The target is a dioxygenase from Pseudomonadaceae.

Target sequence: MADFESICGYHAHVYFMTSEQEQTAQWIRSQIAERYPDVRIGRWHERPVGPHSQPMYQLAFSVADMPSVLPWLMCNQRGLSILIHPETRDAYREHAEYAAWLGTPLPLNLGALPRTTS

Starting nanobody binder, numbered sequentially like the target: EVQLVESGGGLVQPGGSLRLSCAASGFTFSDYVMAWFRQAPGKEREFVAESASPDDTDYGASVVGRFTMSRDDSKNTVYLQMNSLRAEDTAVYYCAARLKGTPPNNYEYWGQGTLVTVSS

Here is the predicted structure of the unmutated complex.
């Protein structure tokens, strides 16, 4: 049985590639900022960074905001790929084992993530 | 002993720019999420930005697009580049640190703060 670490928050990664997807991703970002002011909004990455194989940005939100933010993203993802994962002490497992996807799952470069051994 | 020392505050006109620095010591820098918070007179302390790594930075809704946080792990230092400043950005800005994997609002270490005043 896998150990469930204490989840301290969640990340959503909103991916885009085409101009249309970029416009949708910008709209989602602005809507989240307006509707959920406690959500923390990551930098707009126009080039792949870390484990991410496409341009994207991150949204970071609390456990308490999950019941509001996740349904909104589900209903408004509009064909984008969105990775949802918990925030724990093990970034590798968050992306490899604890990932949930809205839309089409995308490949991740898991080798770019640190492994926590203790 | 952990120390966080902010610098770079001052008086600036609306629309102007300012760069804050925070030098950290007393802990393994790469194990910590570094952050900026601010507190305006009579208001609660507000989250500004946090960075778990050079490529992992998140912002509060009120500053996203205008402020850029960066971190230099080789110098144990974080920066906050503040652009397009507005009167409502006037506050004491605090550097903070939390161990990675701890709750996002549970910062253990705090600096003394540096005052930023945006006034014409």

All structures and binding effects described here are computed rather than measured.

The first trial evaluates D56→G + R98→Y against the starting baseline, and the predicted effect is strongly detrimental. Binder D56, in CDR2, hydrogen-bonds to target Q58, which a glycine cannot do through a side chain. Binder R98, in CDR3, lies near the like charge of target R40, but any relief from removing it goes unseen because the variant has no reliable pose.

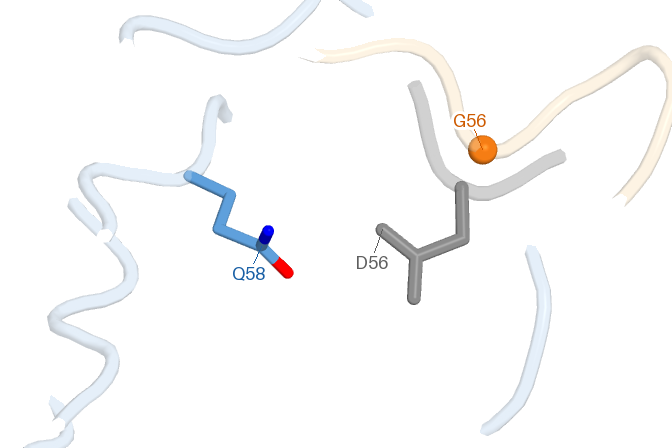
D56→G beside target Q58, with the old side chain gray, the new one orange and target residues blue. Each close-up shows one of several predicted models, with close polar atoms joined by dashes; only those that persist from model to model count as bonds in the text.

Given E50→D + R98→K, the binder is predicted to bind less well. Binder D50, in CDR2, keeps the salt bridge to target R40 but loses the packing that glutamate supplied, probably because it is one carbon shorter. Binder K98 finds no stable partner.

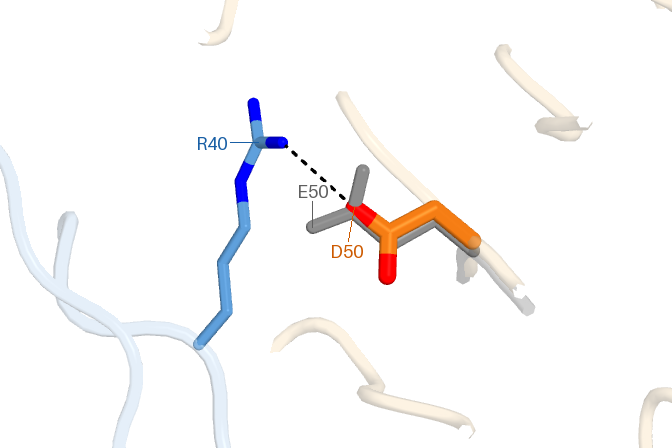
E50→D beside target R40.

The predicted outcome of Y59→F + R98→S is a loss. Binder Y59, in CDR2, pairs its backbone with strand residue I41 of the target. Phenylalanine should permit the same bond, yet the complex cannot be modelled with confidence, and the contacts do not say why.

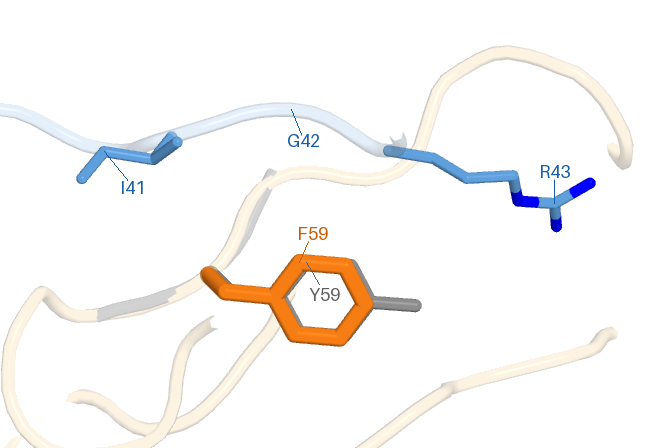
Y59→F with target I41, G42 and R43.

With P54→Q + D58→T + Y59→D, modelled binding drops sharply. In the baseline's CDR2, P54 grazes target R43, while D58 rests against target R40 and hydrogen-bonds to target Q58. Threonine may support the neighbouring backbone pairing less well, though no dependable pose is available to check this.

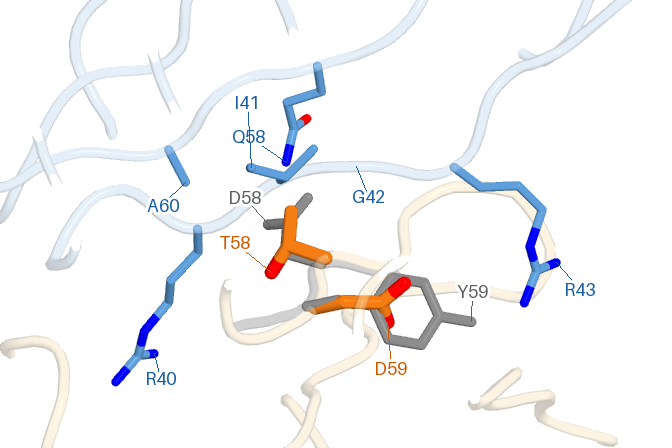
D58→T + Y59→D with target R40 to R43, Q58 and A60.

The D58→E + Y59→L + G101→Y variant is predicted to be much poorer. Binder G101, in CDR3, lightly touches target C8, T88 and R89. Tyrosine adds bulk there and removes glycine's flexibility, but with the placement uncertain, the two CDR2 swaps could equally be responsible.

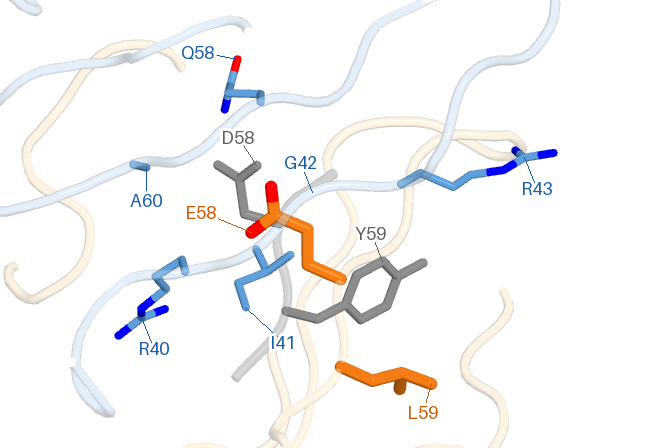
D58→E + Y59→L with target R40 to R43, Q58 and A60.

If the binder receives R98→D + G101→Y + N105→G, it is expected to bind far more weakly. Aspartate could in principle complement target R40, while glycine gives up the hydrogen bond from binder N105 to that arginine. No convincing pose emerges, so charge reversal does not rescue this combination.

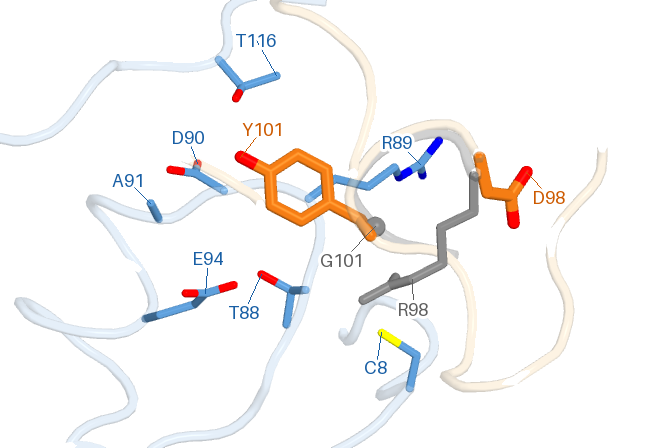
G101→Y + R98→D laid onto the baseline pose, near target C8, T88, R89 and E94.

For D56→F + D58→T + Y59→D, the computed result is a large loss. Both binder aspartates that hydrogen-bond to target Q58 are replaced, and an aromatic ring disappears from the backbone-pairing position. Together these may unsettle CDR2, whose placement becomes uncertain.

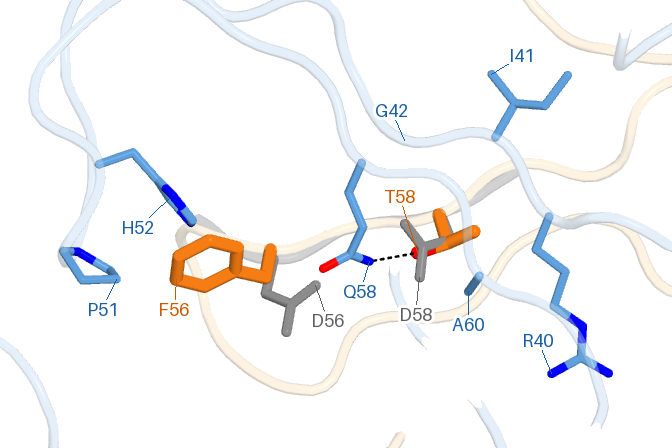
D58→T + D56→F near target R40, H52, Q58 and A60.

On trying D58→E + G101→R + P103→I, predicted binding falls steeply. Binder P103 lies against target C8 and presumably stiffens CDR3, while the new arginine introduces positive charge near target R89. Either change could hurt, but the modelled complex is too unsure to tell.

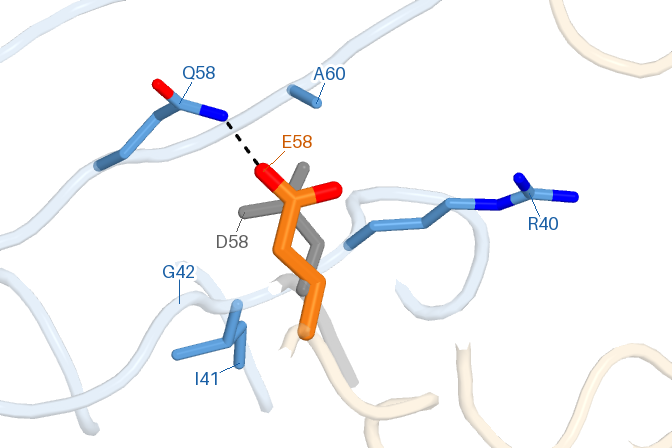
D58→E with target R40 to G42, Q58 and A60.

The computed verdict on D56→S + D58→E is detrimental. Binder E58 retains the hydrogen bond to target Q58 and extends its packing from target R40 to I41 and G42, whereas binder S56 loses its hold on the target. Broader contact at one position apparently fails to offset the costs of the pair.

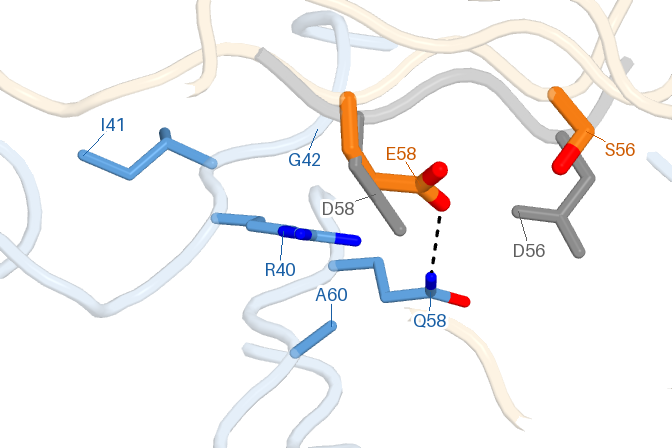
D58→E + D56→S with target R40 to G42, Q58 and A60.

A binder carrying Y59→I + R98→K + T102→Q is expected to bind much worse. Binder T102, in CDR3, only brushes target C8, so glutamine has little contact to disrupt. The variant lacks a trustworthy pose, leaving the cause unresolved, and the starting design remains the baseline.

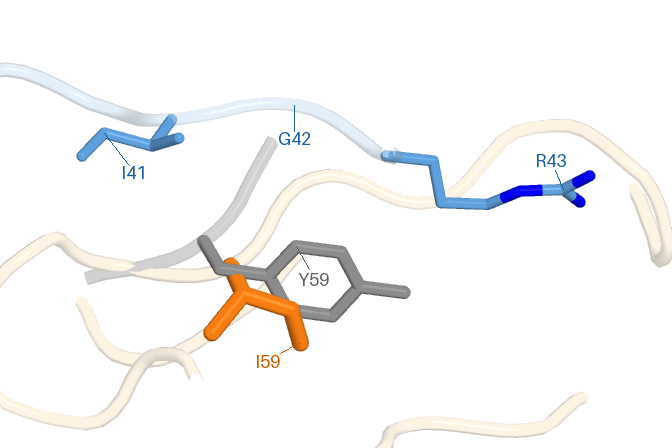
Y59→I with target I41, G42 and R43.

The predicted outcome of T102→F + P103→S + P104→F is an improvement. Binder F104 keeps the proline's contact with target C8 and its backbone hydrogen bond to target R40, and now also lies against target R40, A60, F61 and S62. Binder F102 and S103 touch the target only lightly. The large ring covering the strand surface is a plausible source of the gain, although no trial isolates it. All three swaps enter the baseline.

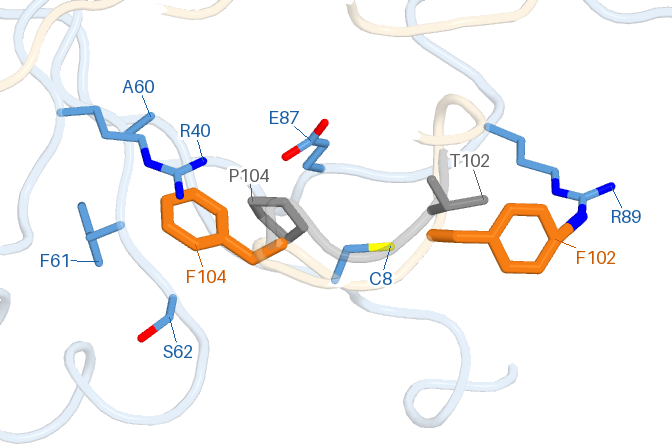
P104→F + T102→F with target C8, R40, A60 to S62, E87 and R89.

With E50→I + T57→H + F104→Y, binding drops heavily in the model, and no pose is secure. Isoleucine cannot form the salt bridge from binder E50 to target R40. Histidine enlarges a residue that skims target I41 to R43, and tyrosine adds a hydroxyl to a well-packed ring. Each is a possible cost.

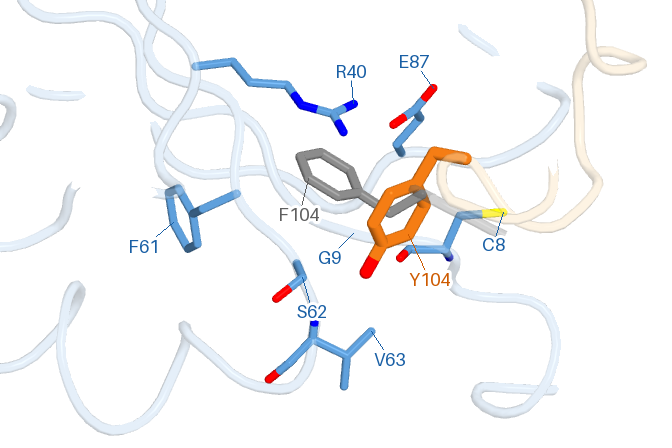
F104→Y laid onto the baseline pose, near target C8, R40, F61, S62 and E87.

The M34→L + T57→I + D58→L variant is predicted to be beneficial. Binder I57 now packs against target R43, and binder L58 trades its predecessor's hydrogen bonds for packing against target R40, Q58 and A60. Position 34, in CDR1, still makes no lasting contact. Binder D55 gains a backbone hydrogen bond to target R43, while binder D56, M69 and R98 lose polar links to target Q58, R43 and E87, respectively. Nonpolar contact with the carbon stems of these long target side chains seems to outweigh those losses. This becomes the baseline.

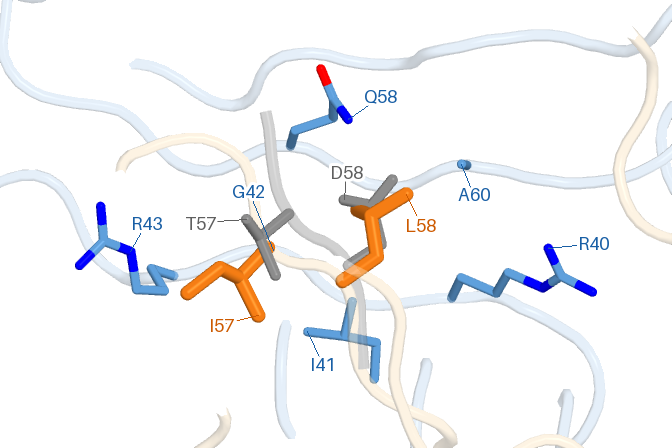
D58→L + T57→I with target R40 to R43, Q58 and A60.

Given P54→L + Y59→D, the binder is predicted to bind about as before. Binder L54 grazes target R43 just as proline does, and binder D59 preserves the pairing with target I41, as expected of a bond between backbones. Nearby hydrogen bonds rearrange without evident benefit, and the baseline stands.

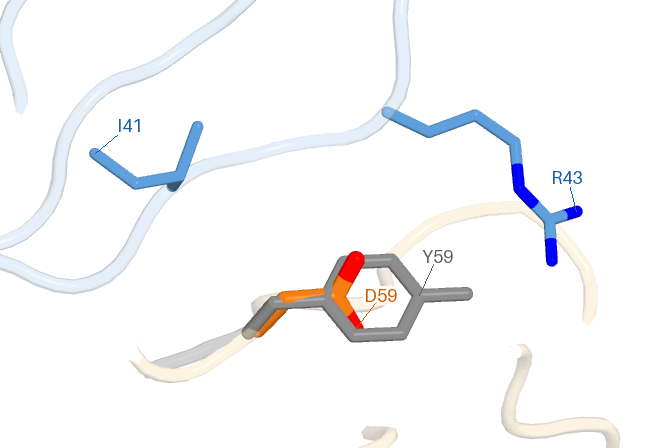
Y59→D with target I41 and R43.

The modelled effect of I57→M + L58→V + S103→Y is a loss. Binder M57 only skims target R43, and the shorter V58 touches target I41 and G42 but no longer reaches A60. Binder Y103 exchanges serine's packing on target C8 for glancing contacts. Some polar links return elsewhere, but the poorer fit probably dominates.

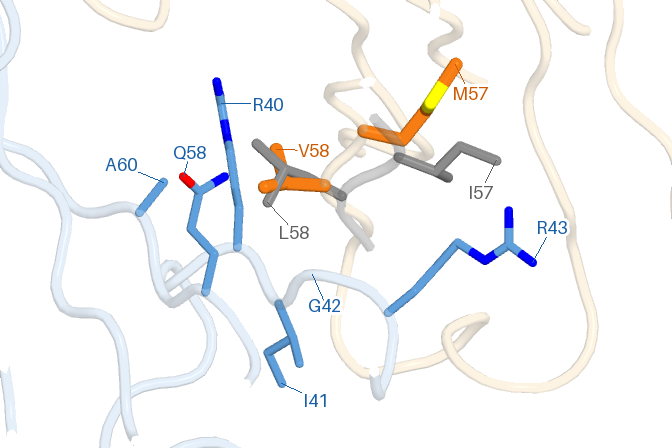
L58→V + I57→M with target R40 to R43, Q58 and A60.

On trying P54→D + N105→G, predicted binding rises. Binder D54 takes over from D55 in making a backbone hydrogen bond to target R43, and adds negative charge in that arginine's vicinity. Binder positions 104 and 105 both lose hydrogen bonds to target R40, but binder F102 settles against target C8, E87 and T88. Glycine may let CDR3 reseat itself, though its share cannot be separated from the aspartate's. Both swaps are carried forward.

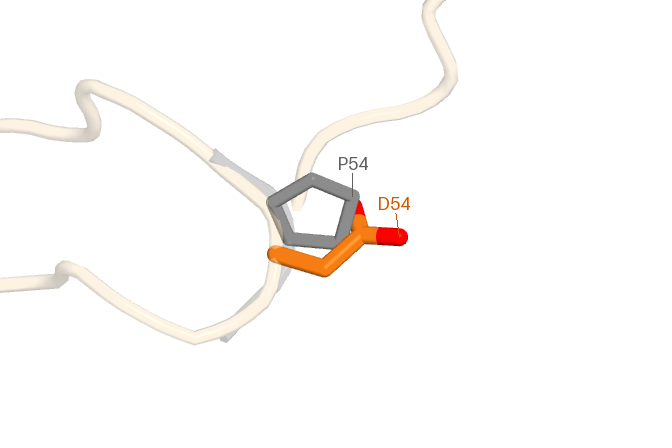
P54→D, with no target residue close enough to be drawn.

The predicted verdict on Y59→D + S103→N is detrimental. Binder D59 again keeps its backbone pairing. In this baseline, binder S103 hydrogen-bonds to target E87 through both backbone and side chain; N103 loses both bonds, and binder F102 slips off target C8 and E87. Since Y59→D is tolerated alongside P54→L, asparagine is the likelier cause.

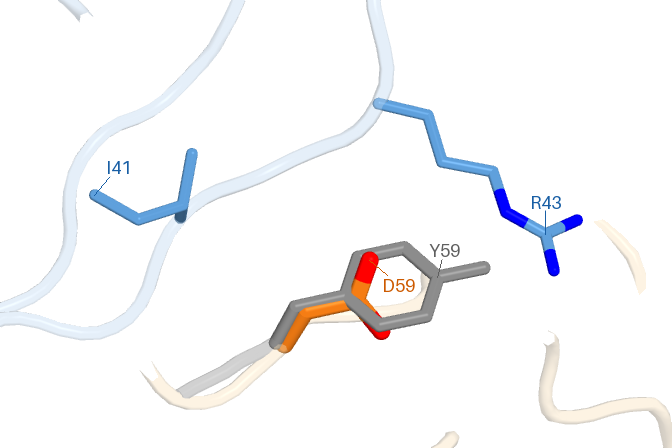
Y59→D beside target I41 and R43.

The best design therefore carries M34→L + P54→D + T57→I + D58→L + T102→F + P103→S + P104→F + N105→G. It is predicted to bind far better than the start, with a confidently modelled interface.

Its sequence is: EVQLVESGGGLVQPGGSLRLSCAASGFTFSDYVLAWFRQAPGKEREFVAESASDDDILYGASVVGRFTMSRDDSKNTVYLQMNSLRAEDTAVYYCAARLKGFSFGNYEYWGQGTLVTVSS

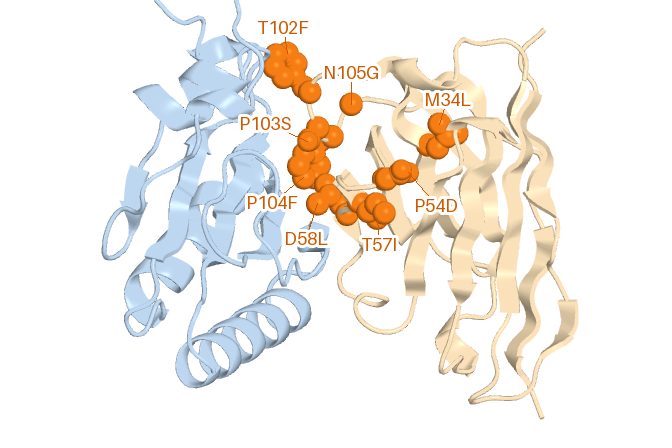
The whole final complex, with the target pale blue, the binder pale orange and side chains that differ from the start as orange spheres.

The predictions favor a binder that surrounds target R40, with a salt-bridging glutamate at binder position 50 and hydrophobic side chains at F47, L58 and F104. The last two also cover target A60, and F104 extends to target F61 and S62. Binder position 59 pairs with target I41 through its backbone, with tyrosine the safest side chain, while framework V64 packs on target I41 and framework A61 on target A33 and P37. Target R43 suits isoleucine at binder position 57 and nearby acids, with binder D55 supplying a salt bridge. Target C8 and the loop from E87 to R89 suit an aromatic ring at binder position 102, followed by a small hydrogen-bonding serine.

The predictions disfavor shortening or removing binder E50, using valine or an acid in place of L58, and enlarging G101 or S103. No variant replacing binder R98 is predicted to help, despite its proximity to target R40. Because every trial combines swaps, these preferences are firmer for the combinations tested than for any single residue.